Side chain preferences of a minibinder against a DUF1902 protein

An arginine on a loop of the target stood out at this site, where it met side chains from two helices of the starting binder. The target was a DUF1902 domain-containing protein from Hyphomicrobiales, and the binder was a 73-residue minibinder. All structures and binding outcomes here were computed, and none was measured.

Target sequence: MPNLKIYVDEAVWAERSEQLGAALTPVRNMLCKEFNVDVSLCHLAIVPVQGLSDQASVSAEIQILPRPERTNDLIRSACEKLRDLLDQASERRSSVRATALDPATYIALR

Starting binder: SRIEANLRLELIRFRTAMRDAARDFRKLMQSSRGDPAEMARVIRIHTKRVANLKADYPRRTALVRLGKGPYNQ

Structure prediction before any mutation:
Amino acid sequence: MPNLKIYVDEAVWAERSEQLGAALTPVRNMLCKEFNVDVSLCHLAIVPVQGLSDQASVSAEIQILPRPERTNDLIRSACEKLRDLLDQASERRSSVRATALDPATYIALR
Amino acid sequence: SRIEANLRLELIRFRTAMRDAARDFRKLMQSSRGDPAEMARVIRIHTKRVANLKADYPRRTALVRLGKGPYNQ
Repeated sequence: MPNLKIYVDEAVWAERSEQLGAALTPVRNMLCKEFNVDVSLCHLAIVPVQGLSDQASVSAEIQILPRPERTNDLIRSACEKLRDLLDQASERRSSVRATALDPATYIALR
Repeated sequence: SRIEANLRLELIRFRTAMRDAARDFRKLMQSSRGDPAEMARVIRIHTKRVANLKADYPRRTALVRLGKGPYNQ
């Protein structure tokens, strides 16, 4: 299941919070479609942060539980769509990083 | 007057945002040298950012003149 944190520089959040907040639904829908998961299993949040001025002002981290059907091409395609949606909402050049979770050590308590 | 003070704050906000956009653009174009696809993405993002700032400034000042701006209590 995808788990997404979108780190947004606090100045960008102050300027673009309405557009960034509105982007969460189309992002969730895209991820659920690409990874074939129910919306209840796709977790995402925006986290306003204070960062260095020479670092990306919008930086997304997505964690994905490996499956045979979740190929590198699929993950890359989903990350490109995510980056485009965040670029549009923030009007900033976004960065996206994806990490495969290790099923042997991954724990989720509901 | 309060409206005049608020219009000055809007000008400062606009000039600061335009300066920040220009600085970001220069840095990103430099870091994108040799990567035409990334340069195109940087240009596209910057163009939209500047267009929005230029569109927002007169809208925001019009609201300030009507007493409906972000500084109105």

That arginine, Arg93, touched Leu28 on the binder's first helix and Glu38, Arg41 and Ile45 on its second. Farther along the second helix, Arg49 and Asn52 met target Glu91.

Incorporating two binder replacements, lysine 27 to glycine and arginine 41 to methionine, left predicted affinity about the same. Lys27 had only grazed target Ser53 and Asp54. Arg41 had formed a salt bridge with target Asp87 while lying against the like-charged Arg83 and Arg93. Met41 kept only the Arg93 contact, binder Glu38 gained a bridge to Arg83, and binder Arg49 came off Glu91. These changes may have offset one another, and the starting design stayed.

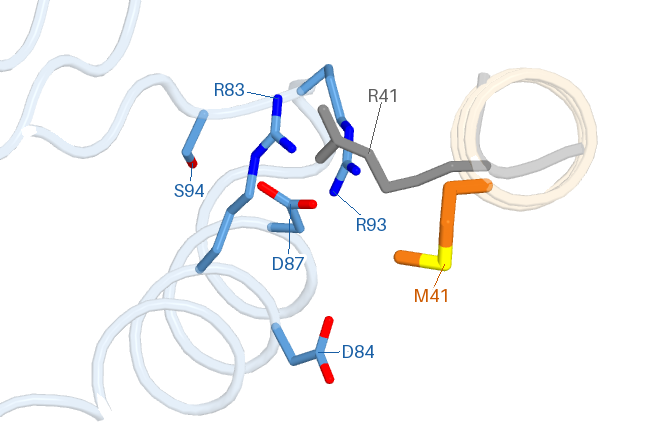
Arginine 41 to methionine, with the old side chain gray, the new one orange, and target Arg83, Asp87 and Arg93 blue. Each close-up shows one of several predicted models, with close polar atoms joined by dashes; only those that persist from model to model count as bonds in the text.

For glutamate 38 to glutamine, the computed verdict was a large loss. Glu38 had formed a salt bridge with target Arg93, and the mutant could not be placed reliably on the target. Glutamine has a similar size but no charge, which suggested that the charge mattered.

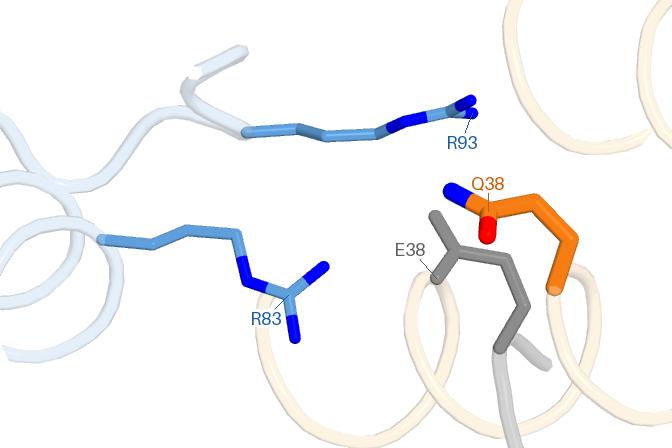
Glutamate 38 to glutamine, beside target Arg83 and Arg93.

Relative to the best design so far, arginine 49 to aspartate made the predicted interaction far weaker. Arg49 had rested against target Glu91 and Arg92, whereas the mutant had no dependable binding geometry. A short acid may have lost that reach while also repelling Glu91.

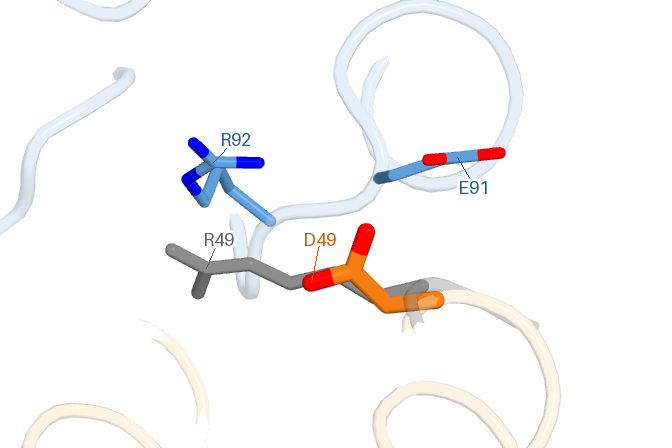
Arginine 49 to aspartate, overlaid on the earlier pose near target Glu91 and Arg92.

Changing glutamate 38 to tyrosine sharply reduced predicted affinity and left the binder's placement uncertain. An aromatic ring can stack against arginine, but here it apparently could not stand in for the salt bridge to target Arg93.

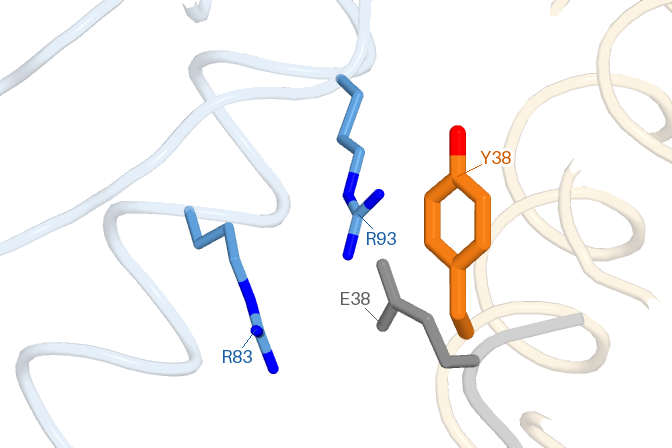
Glutamate 38 to tyrosine, with target Arg83 and Arg93.

The prediction for arginine 49 to leucine was a large loss, with no trustworthy complex. Leucine removed the like-charge pairing with target Arg92, yet any relief seemed to count for less than arginine's long, polar reach along Glu91 and Arg92.

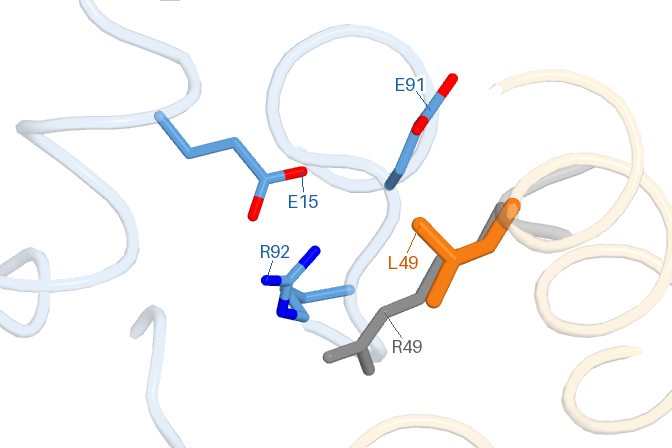
Arginine 49 to leucine, superimposed on the earlier pose with target Glu15, Glu91 and Arg92.

Against the best design so far, arginine 41 to alanine with arginine 49 to phenylalanine made modelled binding far weaker. The mutant lacked both the partner for target Asp87 and the arginine along Glu91 and Arg92, and it found no convincing position. The two effects could not be separated.

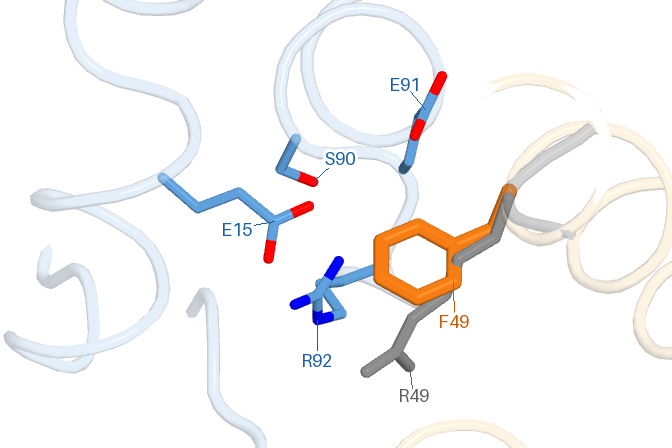
Arginine 49 to phenylalanine, overlaid on the earlier pose near target Glu91 and Arg92.

Incorporating alanine 21 to phenylalanine cut predicted affinity steeply. Ala21, on the first helix, had made no lasting target contact, and the mutant gave no reliable complex, so contacts did not explain the result. The bulky ring may have disturbed the binder's own packing.

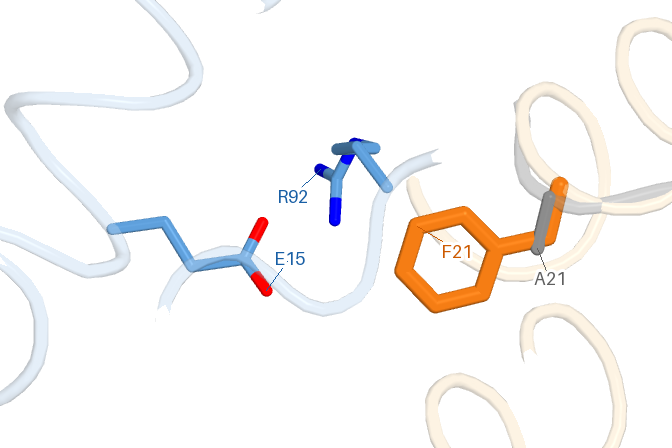
Alanine 21 to phenylalanine, set on the earlier pose with target Glu15 and Arg92.

For alanine 17 to arginine, the computed verdict was a gain. Ala17 had had no steady partner, while Arg17 reached from the first helix to lie against Glu15 on a target helix. Opposite charges plausibly helped, although no salt bridge was seen. This mutant became the best design so far.

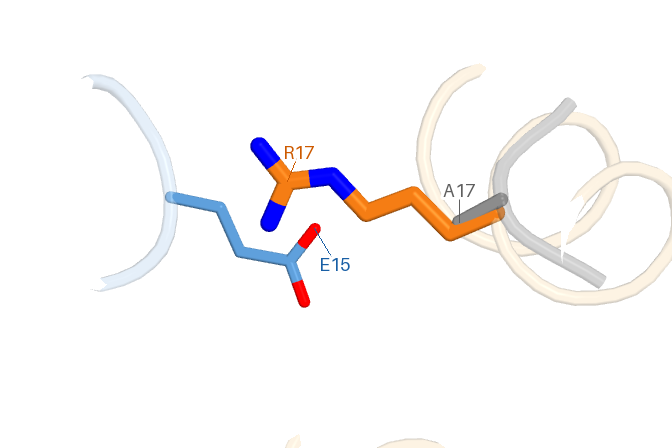
Alanine 17 to arginine, next to target Glu15.

Relative to that design, arginine 41 to glutamine made the predicted interaction neither stronger nor weaker. Here Arg41 had bridged to target Asp87, touched Arg83 and hydrogen bonded to the Ser94 backbone. Gln41 leaned on Arg93 instead, and binder Glu38 again picked up Arg83. Less crowding of positive charge may have paid for the lost bonds. Arg41 was retained.

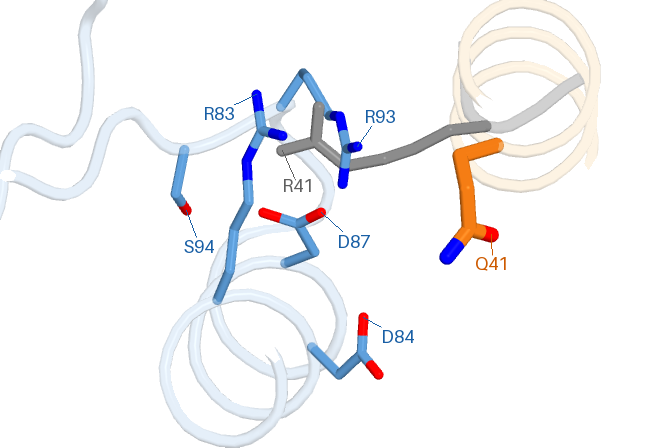
Arginine 41 to glutamine, among target Arg83, Asp87, Arg93 and Ser94.

Changing isoleucine 45 to asparagine greatly reduced expected affinity, leaving no well-defined complex. Ile45 had sat in the middle of the interface against target Asp87, Glu91, Arg92 and Arg93. Charged residues still have nonpolar carbon stems, and these probably suited isoleucine better than a polar amide.

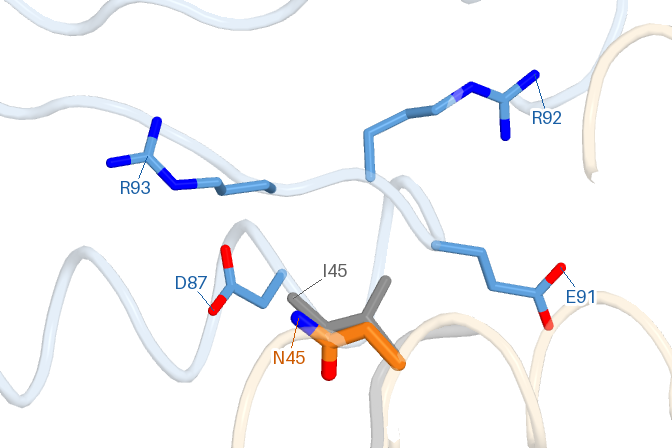
Isoleucine 45 to asparagine, overlaid on the earlier pose with target Asp87, Glu91, Arg92 and Arg93.

Valine 42 to tyrosine with isoleucine 45 to aspartate came out as a large predicted loss, and the binding mode was unresolved. Val42 had only brushed target Arg93. Tyrosine may have crowded it, or Asp45 may have repelled target Asp87 and Glu91, but this mutant could not distinguish the two.

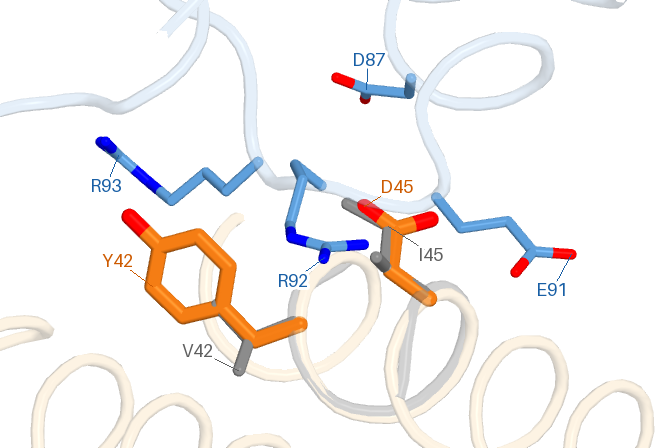
Valine 42 to tyrosine and isoleucine 45 to aspartate, set on the earlier pose near target Asp87, Glu91, Arg92 and Arg93.

Compared with the best design so far, glutamate 38 to leucine made computed binding far weaker, with no credible placement. An amide, an aromatic and an aliphatic side chain had now fared alike, consistent with a need for negative charge opposite target Arg93.

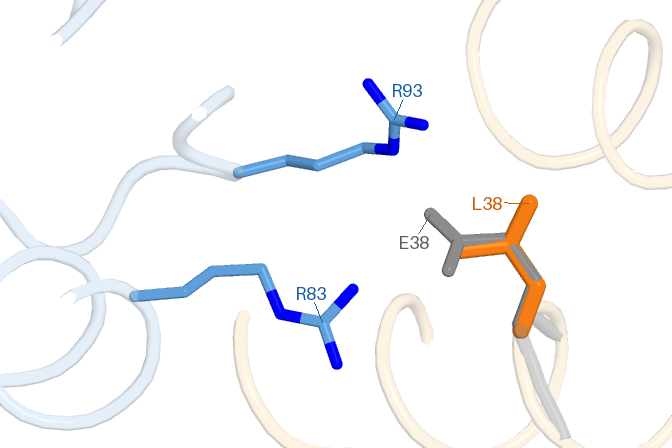
Glutamate 38 to leucine, superimposed on the earlier pose with target Arg83 and Arg93.

Incorporating arginine 49 to glutamine lowered predicted affinity by a wide margin and left the complex uncertain. Even a fairly long polar residue did not substitute along target Glu91 and Arg92. Arginine's charge near Glu91 may have mattered as well as its length, though the two had formed no salt bridge.

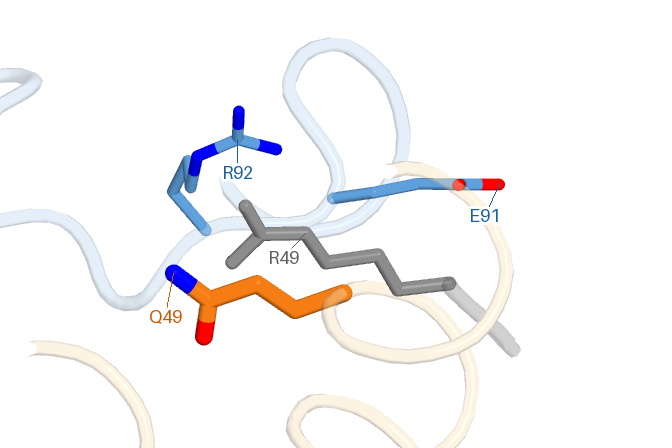
Arginine 49 to glutamine, beside target Glu91 and Arg92.

For serine 31 to glutamate with asparagine 52 to threonine, the computed verdict was a large gain. Ser31 had made no steady contact, while Glu31 gave target Arg93 another salt bridge, this time from the first helix. Thr52 kept the hydrogen bond and packing that Asn52 had made with target Glu91, and binder Lys48 now also lay against Glu91. The new bridge was a tempting explanation, but neither replacement was tested alone. Both were carried forward.

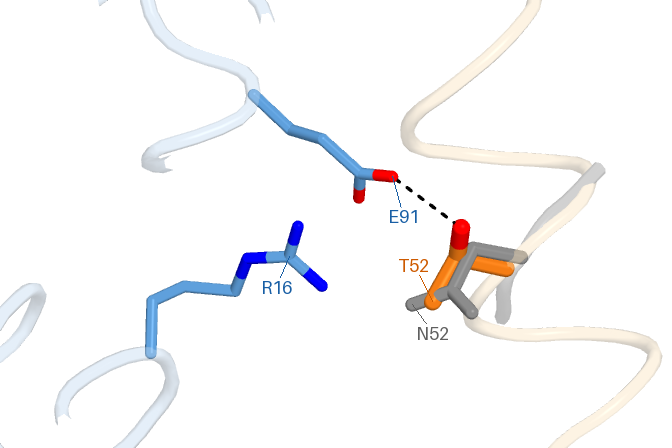
Asparagine 52 to threonine, with target Arg16 and Glu91.

Relative to that design, arginine 8 to alanine with threonine 52 to histidine made the predicted interaction far weaker. Binder position 8 had no steady target contact before or after. His52 kept the bond and packing with target Glu91 and added a hydrogen bond to target Arg16, while binder Lys48 lost its Glu91 contact. These shifts did not readily explain so large a drop, and either replacement could have been responsible.

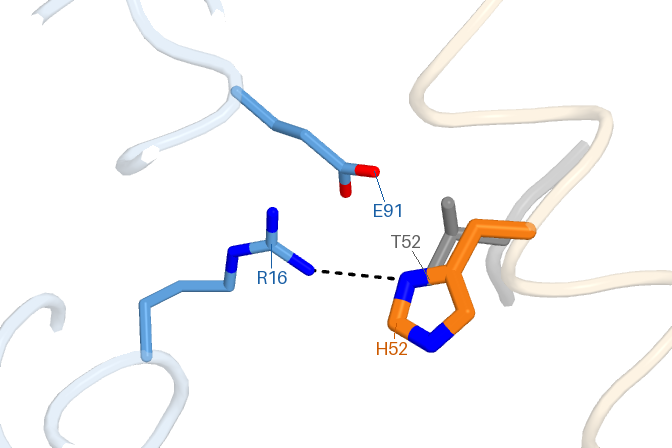
Threonine 52 to histidine, near target Arg16 and Glu91.

Changing isoleucine 45 to aspartate on its own sharply reduced modelled affinity, and no reliable arrangement emerged. As with asparagine, the likely cost was the nonpolar packing at the center of the site, perhaps worsened by placing an acid near target Asp87 and Glu91.

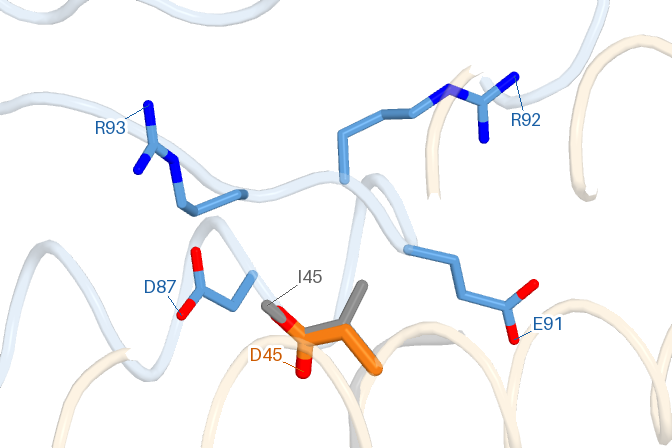
Isoleucine 45 to aspartate, overlaid on the earlier pose among target Asp87, Glu91, Arg92 and Arg93.

The prediction for lysine 48 to arginine was neutral. Lys48 had rested on target Glu91, whereas Arg48 kept the charge but only skimmed Gln88 and Glu91. Close packing there seemed to contribute little, and lysine stayed.

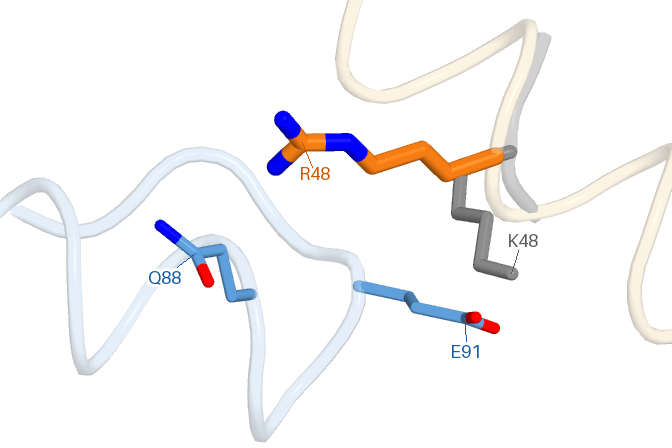
Lysine 48 to arginine, with target Gln88 and Glu91.

Against the best design so far, leucine 28 to glycine made the predicted interaction stronger. Leu28 had pressed against target Arg93. Gly28 hardly reached it, and binder Val42 packed against it instead. Glycine usually costs helix stability, but removing bulk may have let Arg93 settle better among its partners. The replacement was kept.

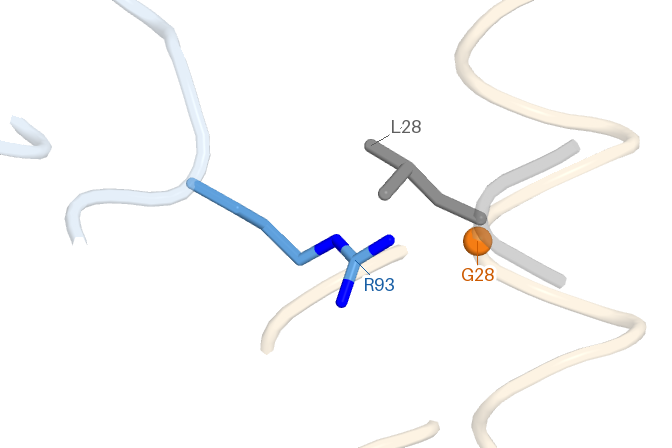
Leucine 28 to glycine, beside target Arg93.

The best design overall carried Arg17, Gly28, Glu31 and Thr52. It ranked far above the start in predicted binding, and its confidently modelled interface also included a hydrogen bond from binder Lys27 to the backbone of target Asp54.

Final binder: SRIEANLRLELIRFRTRMRDAARDFRKGMQESRGDPAEMARVIRIHTKRVATLKADYPRRTALVRLGKGPYNQ

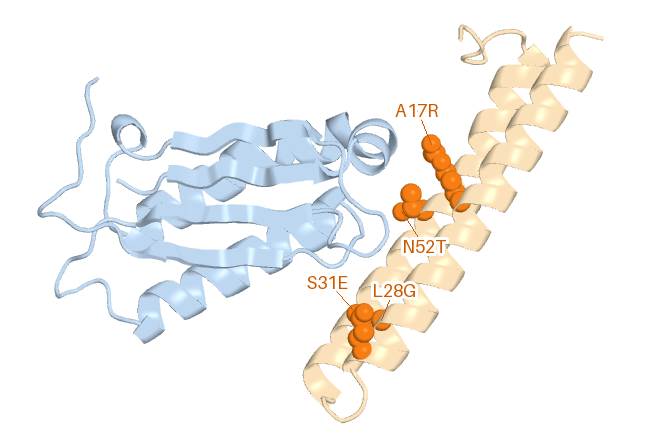
The final complex, with the target pale blue, the binder pale orange and the side chains that differ from the start as orange spheres.

The predictions favored a binder built around the target loop from Glu91 to Arg93. On the binder, that meant glutamate at 38 to pair with Arg93, a nonpolar isoleucine at 45 in the center, and a long arginine at 49 along Glu91 and Arg92. They also favored arginine at 17 facing target Glu15, glycine over leucine at 28, and the combination of glutamate at 31 with threonine at 52. Positions 41 and 48 were more forgiving, accepting glutamine and arginine respectively. The changes to avoid were removing the charge at 38, putting a polar residue at 45, giving up the arginine at 49, adding a bulky ring at 21, and combining alanine at 8 with histidine at 52.